Editing a minibinder against NADH-quinone oxidoreductase subunit C

The target was bacterial NADH-quinone oxidoreductase subunit C.

Target sequence: MTSNVEQKVIVKKLKSMFPESILEVTDFRGDLQILVDREKILEICRYLKTDKELNFNMLLDVCGVDYLQMNSQARFAVVYHMYSLNKKHRVRLKAFLNDDTPVVESVCSIWKSANWFEREAYDLFGIQFKNHPNLKRILTHPNFHGHPLRKDYDSTKRHPQVERRK

Starting binder sequence: MSIREELYKYFKEKVEKGNAAYVYRLGVRFLMAFQDGDEELDELLEELIENFSEDDREKFSKLIKKKLDIMSEEQLELLYEMFIKR

Modelled complex:
């Protein structure tokens, strides 16, 4: 039996257009998650936004993940949350990054709001975004050293601030 | 009360009560309603990061009102779902 997430139009279209770059499709807490090749992030994101049936015209979030000391394929990942206003569907896109040099292409050319999300991820995790127009810190002090959400960061008193409300 | 009026009341209250970090993140989430970005909001966010003042709080409230006044119903419905209905 094909899983419910595999039958979604989003998955079918992405596998057709990027057959070698769609690495895994999962259900993450009831939401569609797609693991992709980090080298294809920009092309995949452009397709997600411009395809008339998919029409992902909103980028809701870009965040980093540090899997240090976890059973993971790689230490760092970048996660994107996208939504379509008129199609009312969403997708979670994930890419693993290089352990030593966590770098991925900026998607600011696709969604201008990515500017601020990518700066936040850089500030907190040290993930570099190639071709970002102004990649500098925003949440920590200007002379702050290190990236406070990395698990090997030497500050025991800080926790990630979560903007979501209950 | 109209969706526009509810959103204005919501954002005005949050800008008045929030610290700099909260107001910054509120502005970034508000930016999501502008698919092509917004230069005025970008400039205020840069100013807020460098030095948050009561003047900046008032500028932020005025800009939010200005943008809410010109938003389409589709944009207002998105903001309402994201901030009020959630």
């Amino acid at each position: 039996m094909t899983s419910n997430v595999e039958q979604k139009v989003i998955v079918k279209k992405l596998k057709s257009m990027f057959p070698e770059s769609i690495l895994e499709v999962t259900d993450f807490r009831g939401d569609l998650q797609i693991l992709v090749d980090r080298e294809k992030i920009l092309e995949i994101c452009r397709y997600l936004k411009t395809d008339k049936e998919l029409n992902f015209n909103m980028l809701l979030d870009v965040c980093g993940v540090d899997y240090l000391q976890m059973n993971s394929q790689a230490r760092f990942a970048v996660v994107y949350h996208m939504y379509s206003l008129n199609k009312k569907h969403r997708v979670r896109l994930k890419a693993f990054l290089n352990d030593d040099t966590p770098v991925v292409e900026s998607v600011c050319s696709i969604w201008k709001s990515a500017n601020w999300f990518e700066r936040e991820a850089y500030d907190l995790f040290g993930i570099q975004f190639k071709n970002h127009p102004n990649l500098k810190r925003i949440l920590t002090h200007p002379n702050f050293h290190g990236h406070p959400l990395r698990k090997d960061y030497d500050s025991t008193k800080r926790h990630p601030q979560v903007e979501r409300r209950k | 009360m109209s969706i526009r009026e509810e959103l204005y009341k919501y954002f005005k209250e949050k800008v008045e009560k929030g610290n700099a970090a909260y107001v910054y993140r509120l502005g970034v989430r508000f930016l999501m309603a502008f698919q092509d970005g917004d230069e005025e909001l970008d400039e205020l966010l840069e100013e807020l990061i460098e030095n948050f003042s009561e003047d900046d709080r008032e500028k932020f409230s005025k800009l939010i009102k200005k943008k809410l006044d010109i938003m389409s119903e589709e944009q207002l419905e998105l903001l309402y779902e994201m901030f009020i209905k959630r």

Every structure and every gain, loss or tie described here is a computed estimate, not a measurement.

Trial 1 made the edit G37D in a binder loop, where the glycine only grazed target K112. Predicted binding was far weaker, and no reliable bound arrangement emerged. An aspartate might seem a natural partner for a lysine, but glycine can adopt backbone angles that are costly for other residues, and the loop may have depended on that freedom.

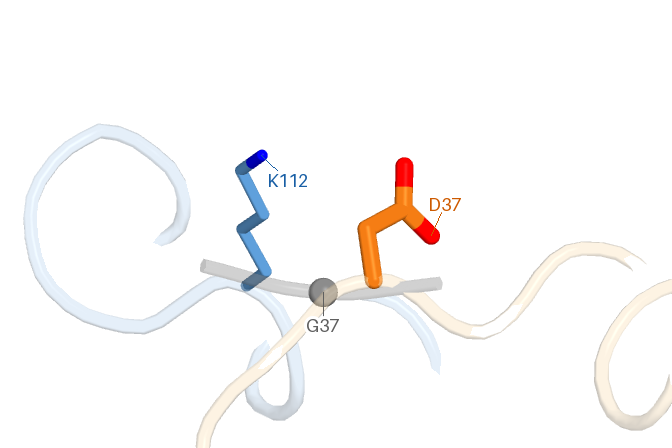
G37D beside target K112, with the old side chain in gray, the new one in orange and target residues in blue. In every panel, a dashed line is a polar contact in that particular model; the discussion ignores those that don't recur across predictions.

Trial 2 tried E81R in the binder's fifth helix, at a glutamate with no persistent target contact. The modelled interface deteriorated. The arginine found no lasting partner either, although the binder shifted and its Q35 came to rest on target M58. These contacts did not explain the loss.

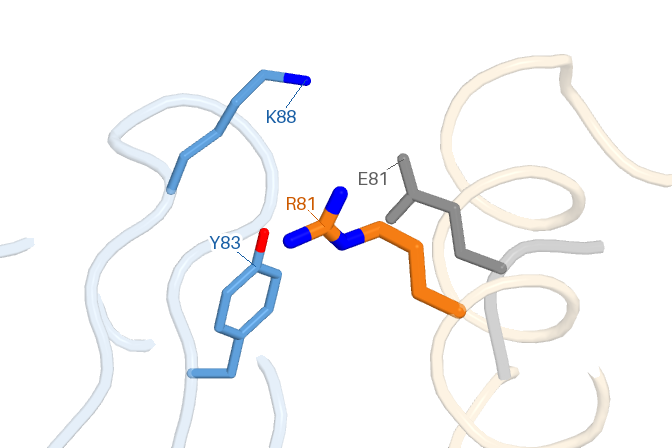
E81R with target Y83 and K88.

In trial 3, M32Y replaced a methionine in the binder's second helix that lay against target L60. Predicted binding was about the same. The tyrosine lay against target K112 and S113 instead, and the binder moved, gaining contacts with S113, L85 and K112 while losing hydrogen bonds to W116 and N134 and a contact with N57. The gains and losses probably cancelled, and the starting design remained the current lead.

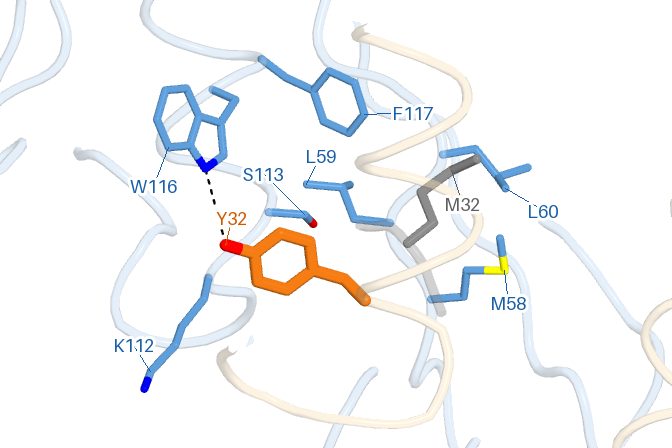
M32Y with target residues including L60, K112 and S113.

Trial 4 introduced L31Y in the same helix, where the leucine only brushed target W116. Predicted binding was stronger, and this design became the current lead. The tyrosine packed against target S113, W116 and F117. As the binder resettled, its Q35 reached target M58 and its L78 left M58 and L85. The larger ring probably covered an aromatic patch that leucine had hardly reached.

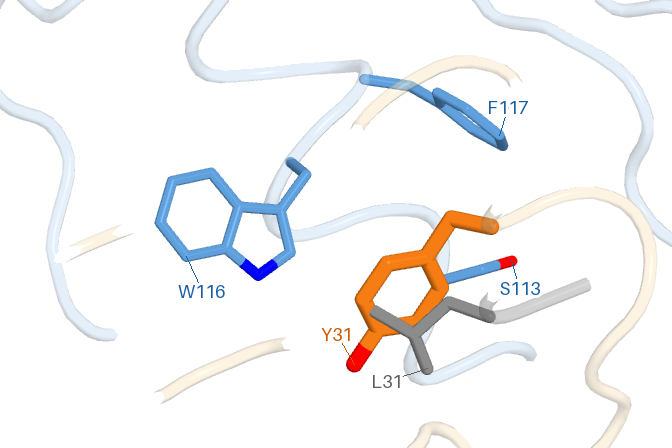
L31Y with target S113, W116 and F117.

Trial 5, L78A, shortened a leucine in the binder's fifth helix that now rested on target L60 and Y83. The edit was predicted to weaken binding. Alanine made only glancing contact with target M58, Y83 and L85. The binder shifted, and its M32 and M82 picked up contacts with target M58 and L60, but its Y24 lost L139 and its Q35 lost M58. A methyl group was probably too small to cover the hydrophobic surface of these target strands.

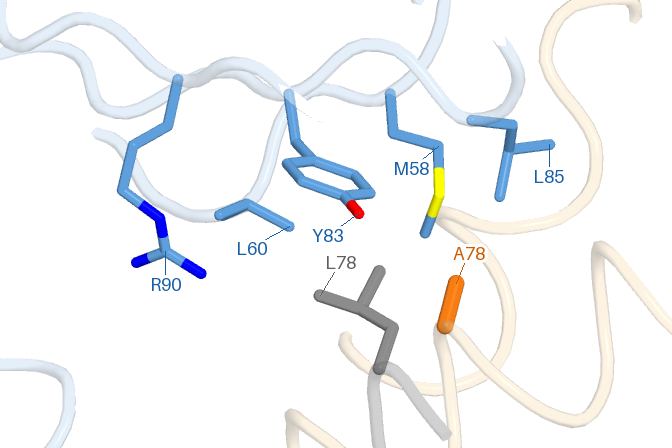
L78A with target residues including M58, L60, Y83 and L85.

Trial 6 tested D42F in the binder's third helix, where the aspartate formed a hydrogen bond with target W116. The modelled interface deteriorated sharply. Phenylalanine packed on target K112 and W116 but could not make that bond. Binder E46 gained a hydrogen bond to W116 and binder E50 a salt bridge with target K136, yet these did not compensate. Position 42 seemed to need a small polar group, even beside a tryptophan.

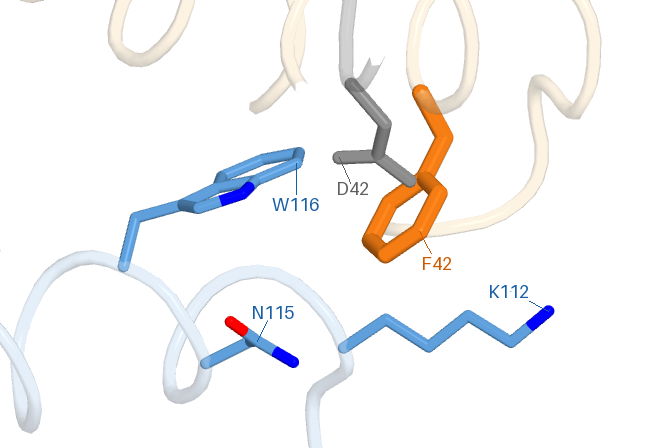
D42F with target K112, N115 and W116.

The edit in trial 7 was V28N, at a valine in the binder's second helix that sat against target W116 and F117. Predicted binding was weaker. Asparagine kept both contacts and added hydrogen bonds to the W116 backbone and to target E120. Burying an amide costs it its bonds to water, so the new bonds may not have repaid the loss of a compact hydrophobic group against the rings.

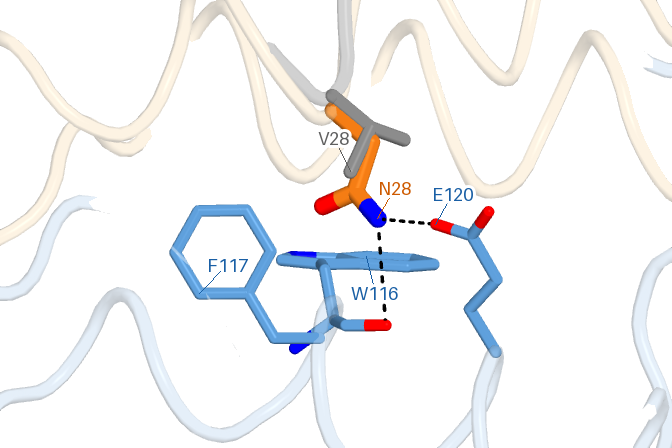
V28N with target W116, F117 and E120.

Trial 8 made E74Y in the binder's fifth helix, where the glutamate lightly touched target L85 and K88. This was predicted to weaken binding greatly. Tyrosine packed on L85 and formed a hydrogen bond with its backbone. Elsewhere, some packing was gained, but binder D42 lost its hydrogen bond to target W116, L78 lost Y83 and Q35 lost M58. Fitting a rigid ring at this edge may have disturbed more valuable contacts.

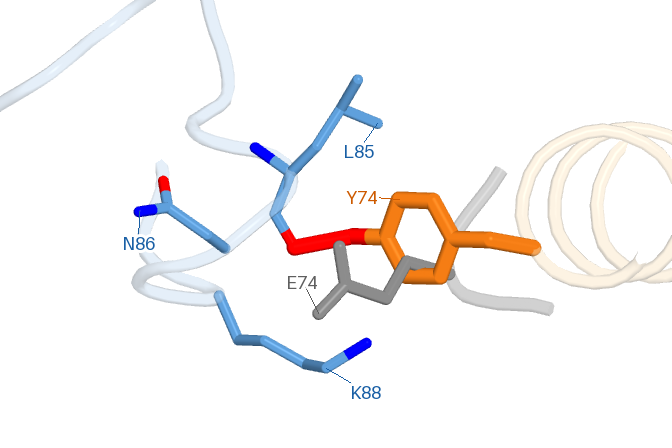
E74Y with target L85, N86 and K88.

Trial 9, I49W, enlarged an isoleucine in the binder's third helix that touched target W116 and I138. The modelled interface deteriorated. The new tryptophan lay along target R137, I138 and P142 and no longer met W116. It was probably too bulky for the spot that isoleucine had filled between W116 and the neighbouring target loop.

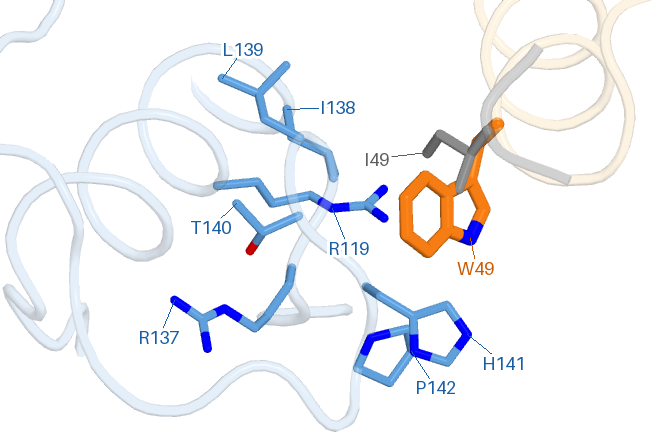
I49W with target residues including R137, I138 and P142.

In trial 10, R29W replaced an arginine in the binder's second helix that formed salt bridges with target D61 and E120 and packed on F117. Predicted binding came out weaker. The tryptophan barely reached F117, and the salt bridges were gone. Arginine offers a long nonpolar stem with a positive tip, which probably suited an aromatic residue flanked by acids better than a neutral ring did.

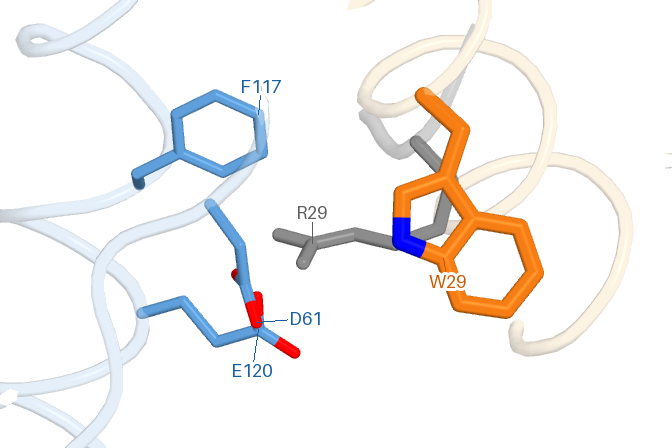
R29W with target D61, F117 and E120.

Trial 11 tried M82E in the binder's fifth helix, where the methionine made only slight contact with target R90. The edit was predicted to strengthen binding, and it joined L31Y in the current lead. Glutamate formed a salt bridge with R90 and packed on target L60. The binder also shifted, so that its Q35 packed on target L59 and formed hydrogen bonds with the backbones of L59 and K112. Matching the nearby positive charge was a likely source of the gain, though the repositioning may have contributed.

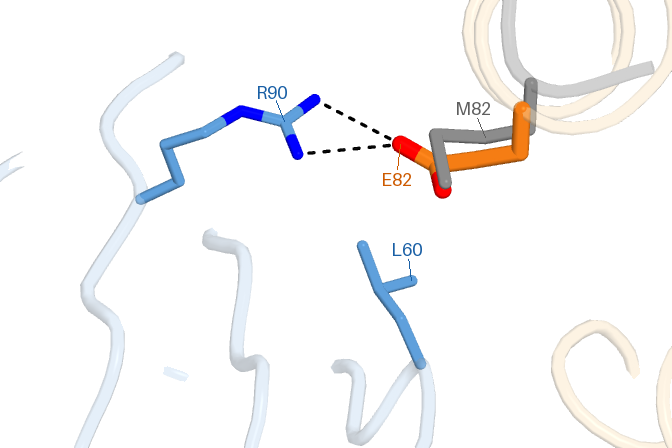
M82E with target L60 and R90.

Trial 12 introduced Y24I in the binder's second helix, at a tyrosine that packed on target W116, I138 and L139. The modelled interface improved, and Y24I was carried forward in the current lead with L31Y and M82E. Isoleucine itself only grazed I138. However, the binder moved: its Y31 gained a hydrogen bond to target W116 and its D42 packed against that residue, while Q35 gave up its recent contacts with L59 and K112. Removing the ring may have let the binder settle more closely around W116.

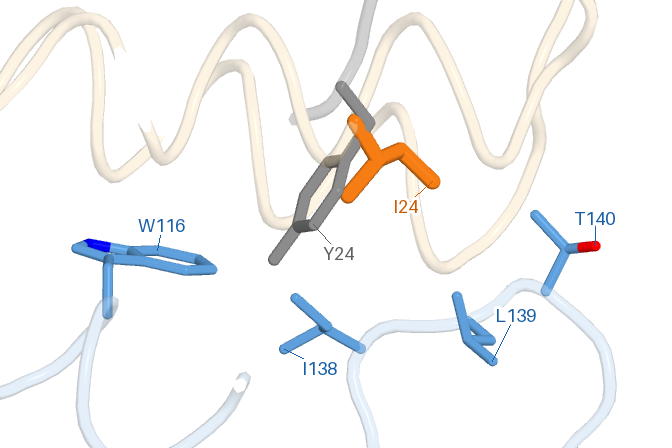
Y24I with target W116, I138, L139 and T140.

Trial 13 returned to binder position 42 with D42N, at a point when the aspartate both packed on target W116 and formed a hydrogen bond with it. Predicted binding was essentially unchanged, and the edit was not kept. Asparagine preserved the bond. Binder Y31 lost its own bond to W116, while binder L78 gained packing on target M58 and L85. Taken with D42F, this suggested that small size and hydrogen bonding mattered more here than negative charge.

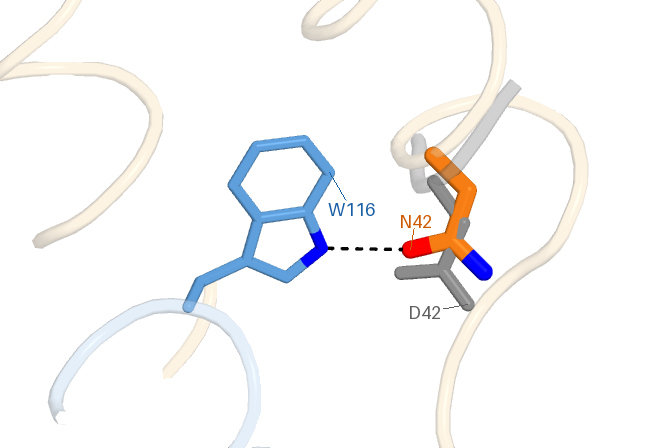
D42N with target W116.

Trial 14 tested A20K in the binder's second helix, where the alanine had no lasting contact with the target. The modelled interface was no better and no worse, so the current lead stood. Lysine also made no lasting contact, probably because this position lay outside the binding surface.

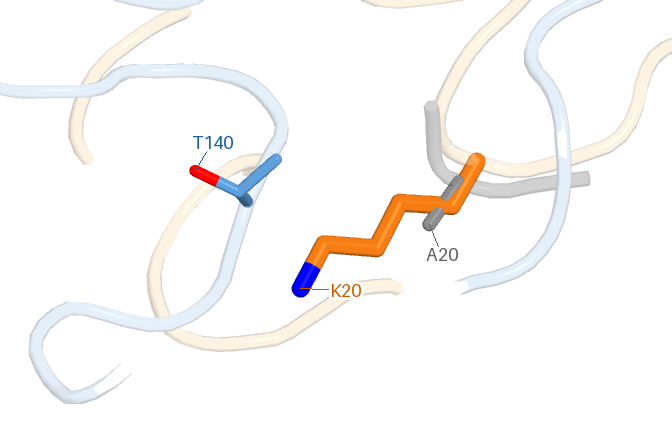
A20K with target T140.

In trial 15, I49V trimmed the binder isoleucine that rested on target W116 and I138. Predicted binding held about level, and isoleucine was retained. Valine kept both contacts, although binder D42 stopped packing on W116. Unlike tryptophan, a slightly smaller branched side chain apparently still fitted this spot.

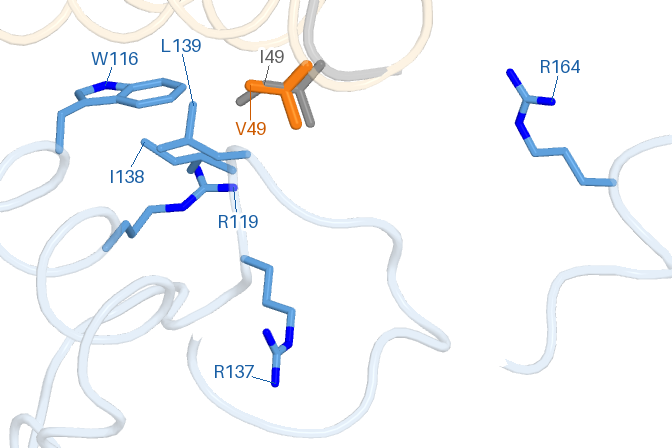
I49V with target residues including W116 and I138.

Trial 16 made E74L, at the binder glutamate that skimmed target L85 and K88. The edit had little effect on predicted binding and was not adopted. Leucine packed on L85, as did binder L78 after a shift in position. Against that, binder D42 lost its packing on target W116, and binder R86 came near the like charge of target R90. Since the acid could be replaced, the earlier loss with tyrosine more likely reflected that ring's size or shape.

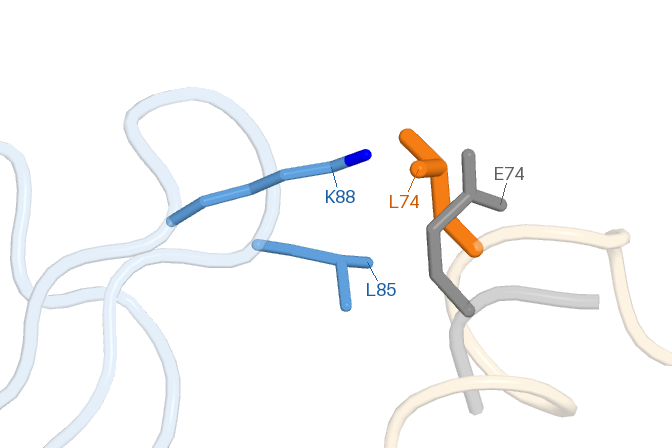
E74L with target L85 and K88.

Trial 17 tried V28F, at the binder valine nestled against target W116 and F117. Predicted binding was weaker. Phenylalanine touched target W116, E120 and I138 but not F117. Binder Y31 lost its hydrogen bond to W116 and its packing on F117, D42 lost its packing on W116, and binder R86 approached target R90. The ring probably crowded its neighbours. Together with V28N, this pointed to a position that needed to be both small and nonpolar.

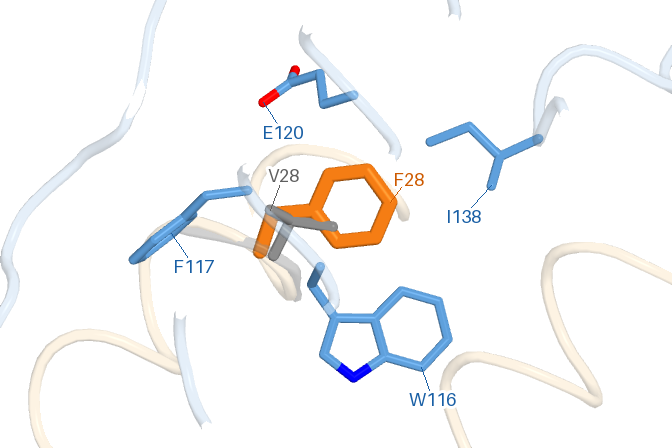
V28F with target W116, F117, E120 and I138.

The best design overall was the one from trial 12, carrying Y24I, L31Y and M82E. Its predicted binding was far stronger than that of the starting design, and its interface was modelled with confidence.

Final binder sequence: MSIREELYKYFKEKVEKGNAAYVIRLGVRFYMAFQDGDEELDELLEELIENFSEDDREKFSKLIKKKLDIMSEEQLELLYEEFIKR

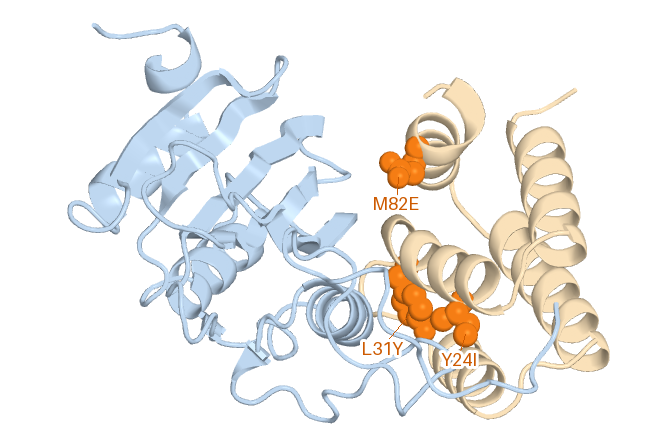
The final complex, with the target in pale blue, the binder in pale orange and the side chains that differ from the start as orange spheres.

The predictions favored a binder built around target W116 and its neighbour F117. In the final model, binder V28, Y31, D42, L45, E46 and I49 surrounded that tryptophan. The preferred side chains were a compact hydrophobic one at 28, tyrosine at 31, a small hydrogen-bonding residue such as aspartate or asparagine at 42, and isoleucine or valine at 49. Isoleucine was favored over tyrosine at 24, despite touching less of the target. A second patch, on the target's strands, held binder M32 against L60 and binder L78 against L60 and Y83, and leucine suited position 78 better than alanine.

Around these patches, the models favored complementary charges, with binder R25 pairing with target E120 and binder E46 with target R119. Arginine at 29 and glutamate at 82 also did better than the alternatives compared, although their salt bridges were not among the final model's main contacts. The predictions argued against large rings at binder positions 28, 29, 42, 49 and 74, an amide at 28, aspartate in place of G37, and arginine in place of E81. Added contacts alone did not make a design better, and the modelled interface tended to suffer when they came at the expense of the fit around W116.